# Shaping a minibinder for a DUF4325 domain-containing protein

The target site, on a DUF4325 domain-containing protein from Nitrospinaceae, mixes nonpolar side chains with hydroxyl groups and charges of both signs. A binder must cover the greasy surface while leaving each polar group either a partner or access to water. Here a helical minibinder of 94 residues faces that problem.

Target sequence: MEIKLKEDIGTRCIALDDGIRLYEKILPELKTKQPVYMDFTGVEAVFSPFLMGCVGRLLDHFEKEFLMEHLMLRNIQPEHLKTVNEFIDRAEQRLTEKTDLESMKEFFEEDELGDI

Starting binder sequence: SSKLKKKVYEEILEIIKKLYREYKAGDLKGESVGEVRFWLMEIFELYAKLMDPDYESNYKGPAEELKKILEKKKTKKKAIKAAIKFAKEKVKNA

Here is the predicted structure of the unmutated complex.
Amino acid sequence: MEIKLKEDIGTRCIALDDGIRLYEKILPELKTKQPVYMDFTGVEAVFSPFLMGCVGRLLDHFEKEFLMEHLMLRNIQPEHLKTVNEFIDRAEQRLTEKTDLESMKEFFEEDELGDI
Amino acid sequence: SSKLKKKVYEEILEIIKKLYREYKAGDLKGESVGEVRFWLMEIFELYAKLMDPDYESNYKGPAEELKKILEKKKTKKKAIKAAIKFAKEKVKNA
Repeated sequence: MEIKLKEDIGTRCIALDDGIRLYEKILPELKTKQPVYMDFTGVEAVFSPFLMGCVGRLLDHFEKEFLMEHLMLRNIQPEHLKTVNEFIDRAEQRLTEKTDLESMKEFFEEDELGDI
Repeated sequence: SSKLKKKVYEEILEIIKKLYREYKAGDLKGESVGEVRFWLMEIFELYAKLMDPDYESNYKGPAEELKKILEKKKTKKKAIKAAIKFAKEKVKNA
């Protein structure tokens, strides 16, 4: 499978939901051990929320080594590749401690912005 | 220019508003507040650097202000709401 990020997402890979859309396409291919090629031609920005929606969610299913072997990043700028590698390192070392109480508090708080 | 700065802040605001909608939809349940603070700072700093060559004069001070505000926010909801409020004020004052 080949994914052309500029065509599927655009020049700026920023949003979590765009990452999740790619994750949903990639996950079945990797579960059958098929390689996925991500073409970064024309991509100007790669931000952590996008990476969390895609690569971060894939790390819930696969080891880092498996992803590095089956998720091929083509035509990626060196700066963006560094961002991806740093993201993966942080995701593995991320504090897993998150109390359910903090999550429950967020559900019960009212939204004071009103116009979102 | 002043028009560019306002446009950049407007775009930052829209990106953060989208993140808040994703929070409300439950898409951030697995993410820590620390990670969300990091994302908010990344969006602010890196988007401004991408879009405006005058980063130092237009955004460095505001970025430091935002970081201090976000360090005080203990939940994902409060951090994202504070970043929205901050960006709205920058749009208004640009």

All structures and binding changes here are computed predictions, not measurements. Each mutant carries one or two swaps in the binder and is compared with the parent sequence, meaning the best design so far.

## 1. Y20->F

Y20->F leaves predicted binding about the same. In binder helix 1, Y20 hydrogen-bonds to target D111 and rests against target I116. Phenylalanine lacks the hydroxyl and keeps neither contact, which suggests that both are dispensable. The parent sequence stays.

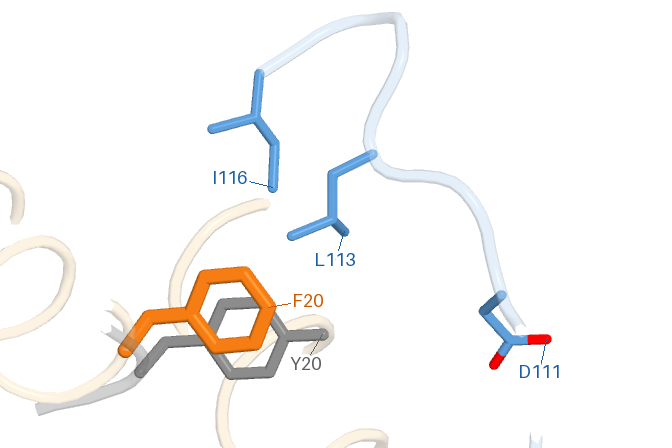
Y20->F beside target D111, L113 and I116, with the old side chain gray, the new one orange and target residues blue. Only one of the repeated predictions is pictured each time, with dashes for its possible hydrogen bonds; the text follows the consensus of the predictions, so the two can differ.

## 2. Y23->F and W39->F

The mutant with Y23->F and W39->F ranks worse and is dropped. Binder position 23, in helix 1, loses a glancing contact with target E106. In helix 2, F39 still meets target S48, P49 and M52. Its smaller ring may cover them less fully than tryptophan, although neither swap is tested alone.

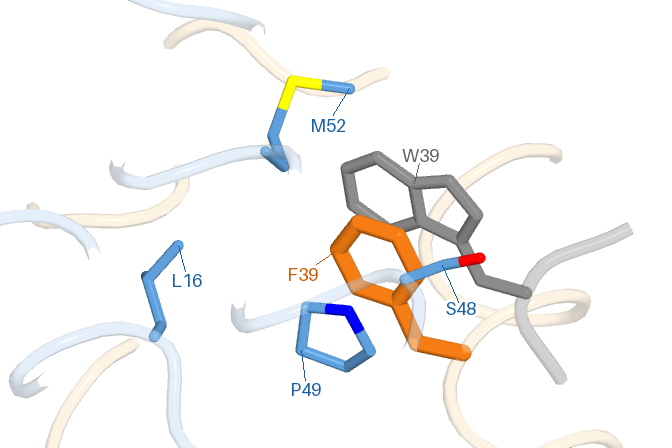
W39->F with target L16, S48, P49 and M52.

## 3. K24->G and K76->R

Together, K24->G and K76->R bring a large predicted loss. In the parent sequence, K24 of helix 1 grazes target D111, while K76 of helix 4 touches target E106 and hydrogen-bonds to it through the binder backbone. The mutant cannot be placed reliably. Flexible glycine may weaken the helix, but arginine could also be responsible.

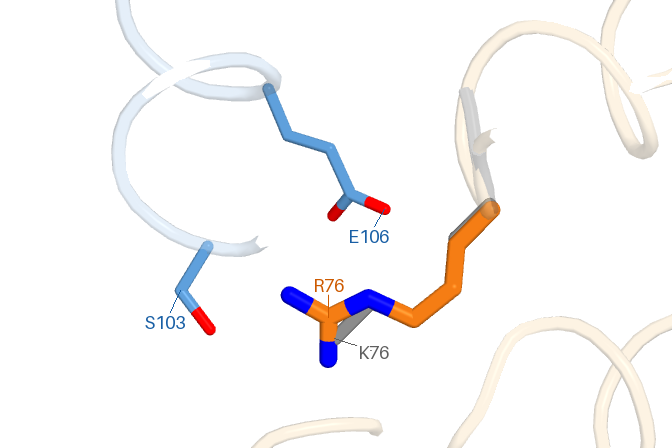
K76->R, overlaid on the parent pose, with target S103 and E106.

## 4. L50->F and K77->R

With L50->F and K77->R, predicted binding is far weaker. Binder L50, in helix 2, lightly brushes target R12, E44 and A45. Binder K77, in helix 4, hydrogen-bonds to the backbone of target E110 and lies against D111. Both replacements are bulkier, so crowding is possible, but no dependable structure emerges to show it.

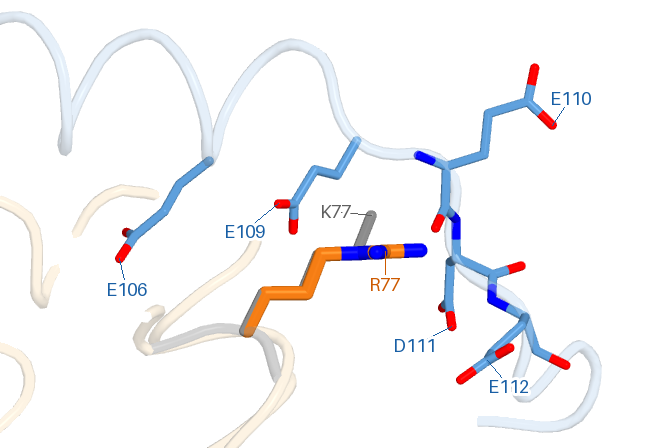
K77->R, overlaid on the parent pose, with target E106, E109, E110, D111 and E112.

## 5. E31->D

E31->D is strongly disfavored by the calculation. Binder E31 lies in a loop against target M52, whereas the shorter aspartate forms a salt bridge with target R57. These contacts do not explain so large a loss, but they show that a new charge pair need not improve a design.

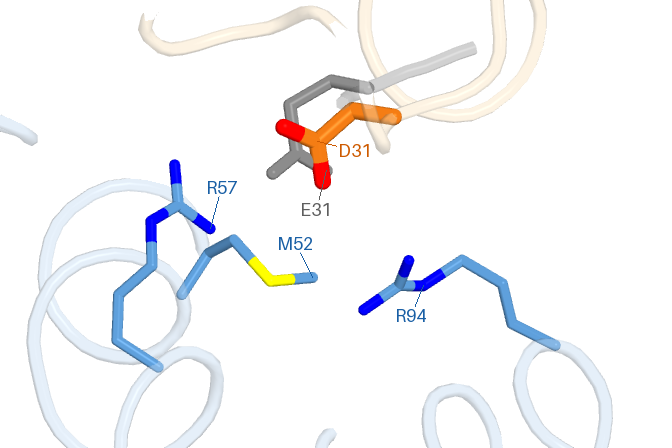
E31->D with target M52, R57 and R94.

## 6. E35->W

The E35->W mutant is predicted to bind far worse. Binder E35, in helix 2, only just reaches target M52, and with tryptophan the binding arrangement becomes uncertain. The large ring may not fit, or the acid may be missed on a surface that carries target R90 and R94.

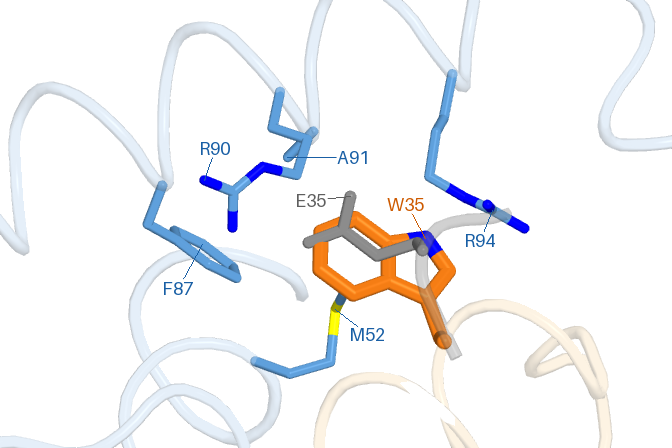
E35->W with target M52, F87, R90, A91 and R94.

## 7. K17->E

K17->E ranks about level with the parent sequence and is not kept. Neither residue at this helix 1 position holds a target contact, which may be why charge reversal is tolerated. Elsewhere, binder Y23 gains a hydrogen bond to target E106, binder K77 gains a salt bridge to target E109, and binder W39 loses touch with target S48.

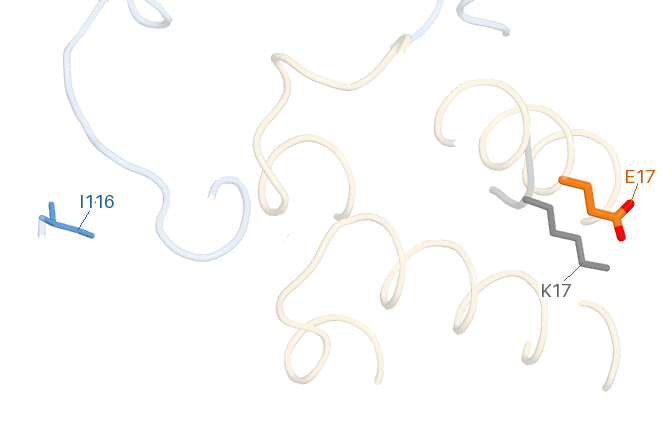
K17->E with target I116.

## 8. F38->Y and W39->H

Combining F38->Y with W39->H makes predicted binding much weaker. In the parent's helix 2, F38 lies against target S48 and R90, and W39 covers target S48, P49 and M52. The mutant has no trustworthy placement. Both swaps add polarity and histidine also shrinks the ring, so either could spoil this packing.

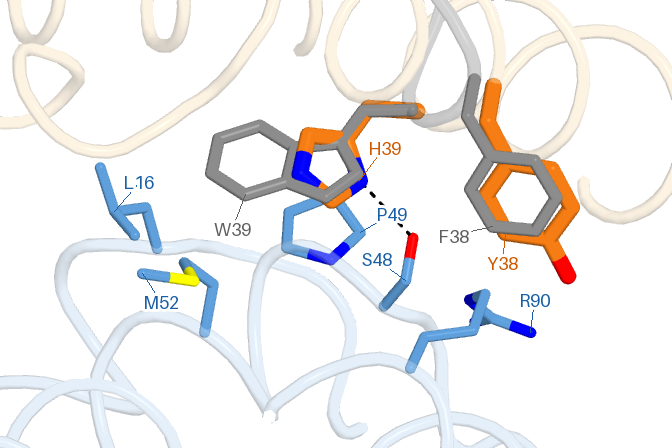
F38->Y and W39->H with target L16, S48, P49, M52 and R90.

## 9. Y23->F and E42->R

The pair Y23->F and E42->R ranks far worse. Binder Y23 scarcely reaches target E106, but E42, in helix 2, sits against target F47 and S48 and hydrogen-bonds to both the backbone and side chain of S48. Arginine cannot accept those bonds. That is a plausible cause, though the swaps come together and the mutant's geometry is uncertain.

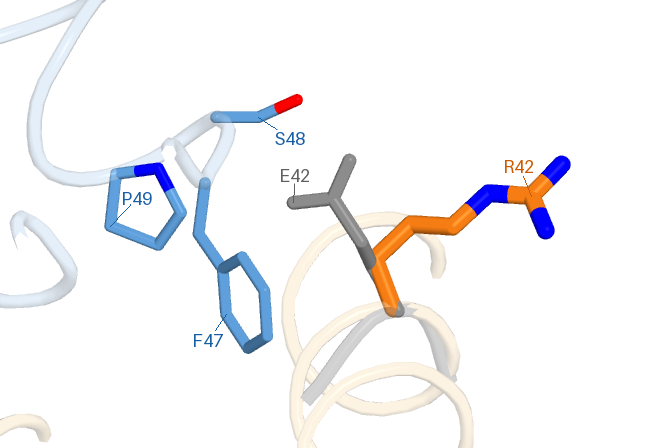
E42->R, overlaid on the parent pose, with target F47, S48 and P49.

## 10. E22->K

E22->K produces a large predicted loss. Binder E22, in helix 1, leans on target L16 and hydrogen-bonds to the backbone of target D17, despite that residue's like charge. Lysine would remove the repulsion, yet yields no reliable complex. The backbone bond and local fit may matter more than the charge mismatch.

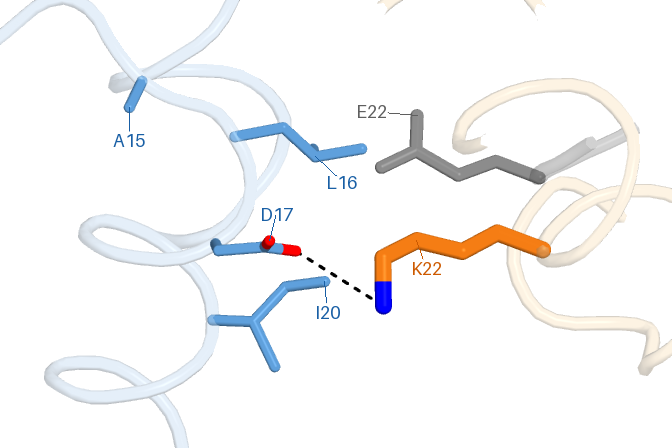
E22->K with target A15, L16, D17 and I20.

## 11. K24->L and L46->K

The mutant with K24->L and L46->K is predicted to bind far better and becomes the parent sequence. Binder position 24 gives up its faint contact with target D111. In helix 2, K46 preserves leucine's packing against target F47 and adds a hydrogen bond to target T83.

Lysine seems suited to this mixed surface, since its carbon chain can lie along a ring while its amine reaches a polar partner. Leucine at 24 may also help by stabilizing its helix, so the gain belongs to the pair.

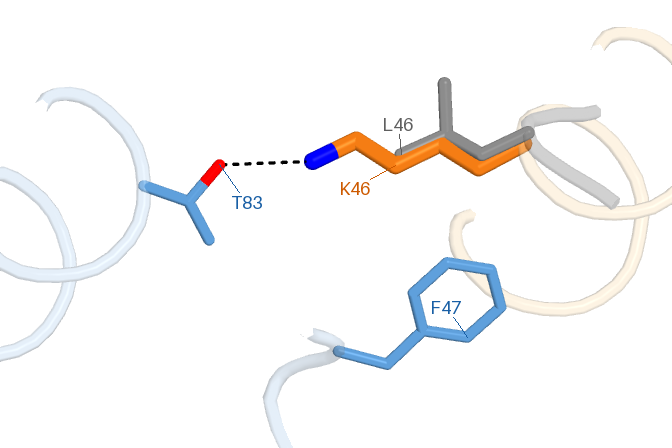
L46->K with target F47 and T83.

## 12. L28->F and E42->V

Predicted binding is far weaker after L28->F and E42->V. Binder L28 is a loop residue that only skims target L16, whereas E42 hydrogen-bonds to target S48. Valine's side chain cannot make such bonds and is less suited to a helix. With no credible placement for the mutant, a contribution from F28 remains possible.

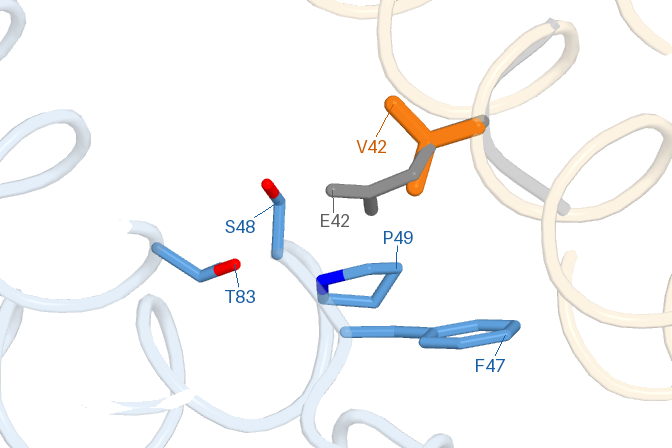
E42->V, overlaid on the parent pose, with target F47, S48, P49 and T83.

## 13. E42->D

On its own, E42->D ranks far worse. Aspartate keeps the hydrogen bonds to target S48 but no longer touches target F47. Binder M51 also loses contact with target R12, while binder I43 gains contact with target P49. Glutamate's extra methylene appears to supply packing and spacing that the charge alone cannot.

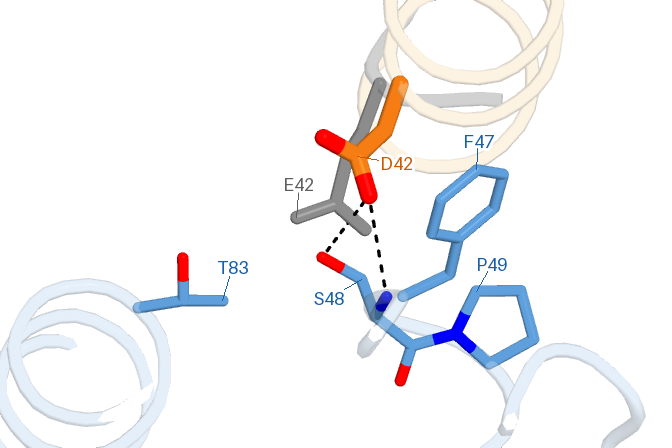
E42->D with target F47, S48, P49 and T83.

## 14. E31->V

E31->V gives a predicted gain and is carried forward. In the parent sequence, this loop glutamate touches target M52 and now also forms a salt bridge with target R94. Valine makes no lasting target contact, but the binder shifts, bringing its E35 against target M52 and its F38 against target S48. The benefit is probably indirect, through better seating of helix 2.

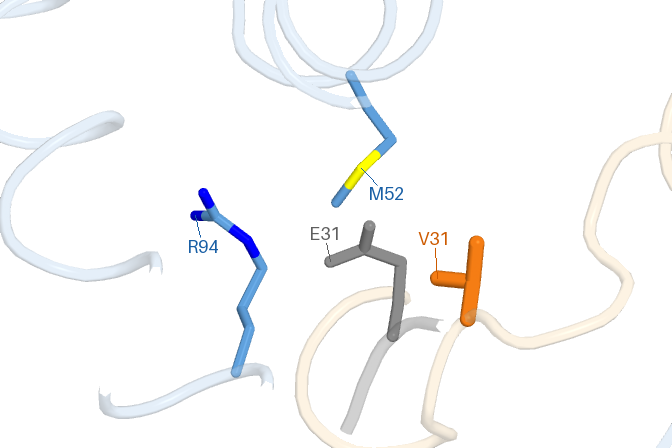
E31->V with target M52 and R94.

## 15. A25->S and W39->H

The calculation strongly disfavors A25->S with W39->H. Binder A25, in helix 1, has no regular target partner, while W39 spans target S48, P49 and M52. The mutant's position is unresolved. A smaller ring at 39 again accompanies a loss, although serine could also weaken helix 1.

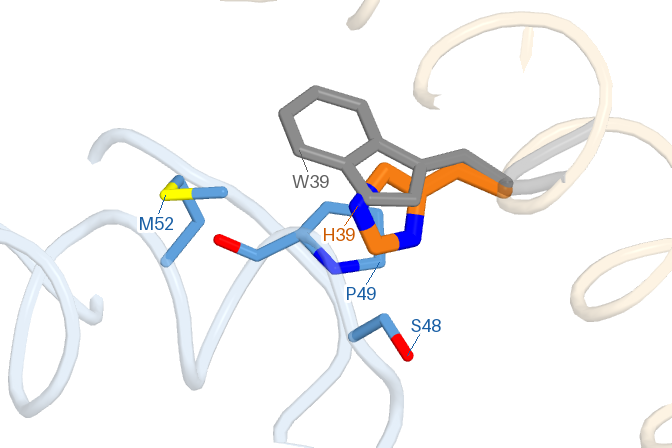
W39->H, overlaid on the parent pose, with target S48, P49 and M52.

## 16. E22->F and E35->Y

With E22->F and E35->Y, the design is predicted to bind much worse. Binder E22 holds the backbone of target D17. Binder E35 now lies against target M52 and R94 and forms a salt bridge with target R90, despite the nearby negative charge of target E97. Aromatic rings would sacrifice that backbone bond and salt bridge. Either loss may matter, but the mutant gives no convincing complex to inspect.

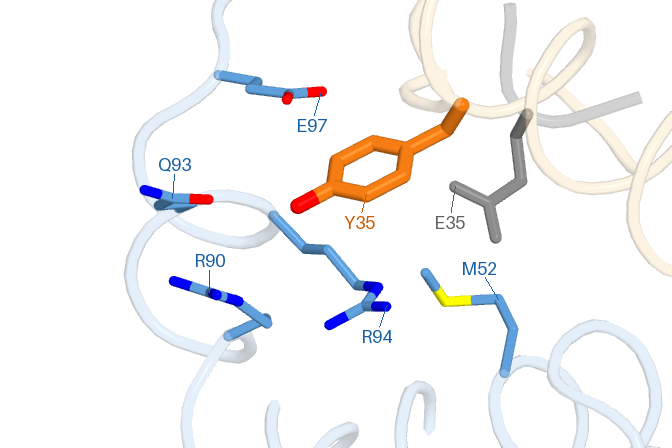
E35->Y with target M52, R90, Q93, R94 and E97.

## 17. Y23->H

Y23->H makes little difference to predicted binding, so the parent sequence stands. Neither ring at this helix 1 position steadily engages the target. The binder shifts and its F38 loses contact with target S48, suggesting that this particular contact is not decisive.

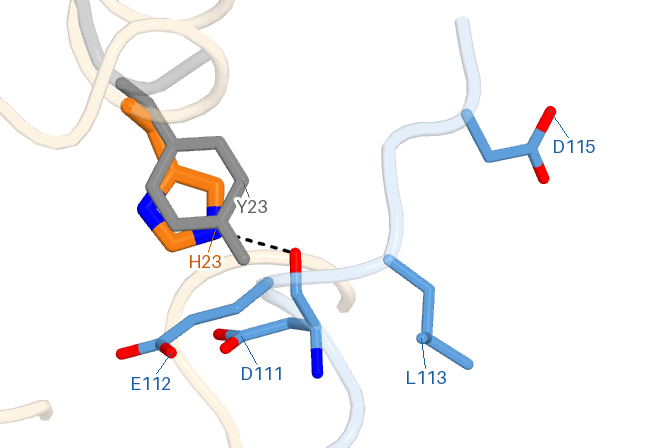
Y23->H with target D111, E112, L113 and D115.

## 18. Y23->M

The Y23->M mutant ranks about the same and is not adopted. Methionine, like tyrosine, finds no persistent target partner, so binder position 23 appears not to need an aromatic ring.

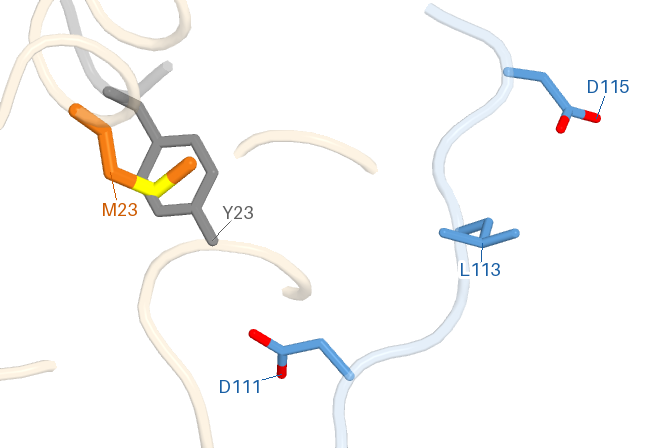
Y23->M with target D111, L113 and D115.

## What this target wants from a binder

The best design is mutant 14, which carries K24->L, L46->K and E31->V. It ranks far better than the start, and its interface is predicted with confidence.

Final binder sequence: SSKLKKKVYEEILEIIKKLYREYLAGDLKGVSVGEVRFWLMEIFEKYAKLMDPDYESNYKGPAEELKKILEKKKTKKKAIKAAIKFAKEKVKNA

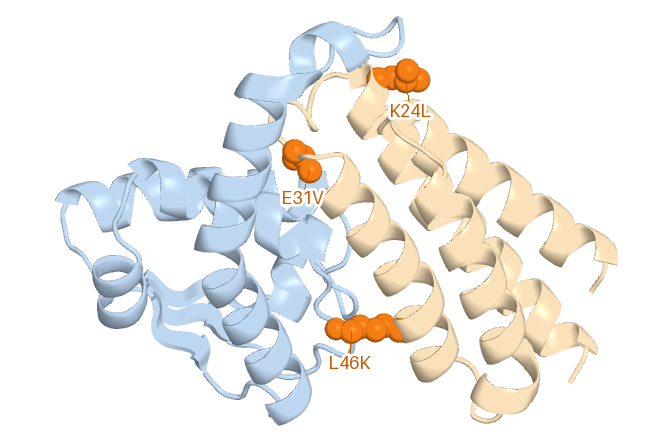
The final complex, with the target pale blue, the binder pale orange and the swapped side chains L24, V31 and K46 as orange spheres.

The predictions favor an interface built around binder helix 2. Position 42 calls for glutamate, which both bonds to target S48 and reaches target F47. Large aromatics at 38 and 39 cover target S48, P49, M52 and R90, though the evidence for them comes from paired swaps. An acid at 35 pairs with target R90, and lysine at 46, favored together with leucine at 24, spans target F47 and T83.

In helix 1, the predictions favor glutamate at 22, against target L16 and the D17 backbone. Binder I15, K18, Y47 and M51 extend the interface over target R12, I14, A15 and D17, but their preferences are untested. At binder loop position 31, valine is favored over either acid, while positions 17, 20 and 23 tolerate the swaps tried.

The calculation argues against shortening E42, reversing the charge of E22, putting a bulky ring at 35 or, less certainly, shrinking W39. It also cautions against judging a swap by its own contacts, since a side chain can gain a salt bridge in a design that ranks worse and lose one in a design that ranks better.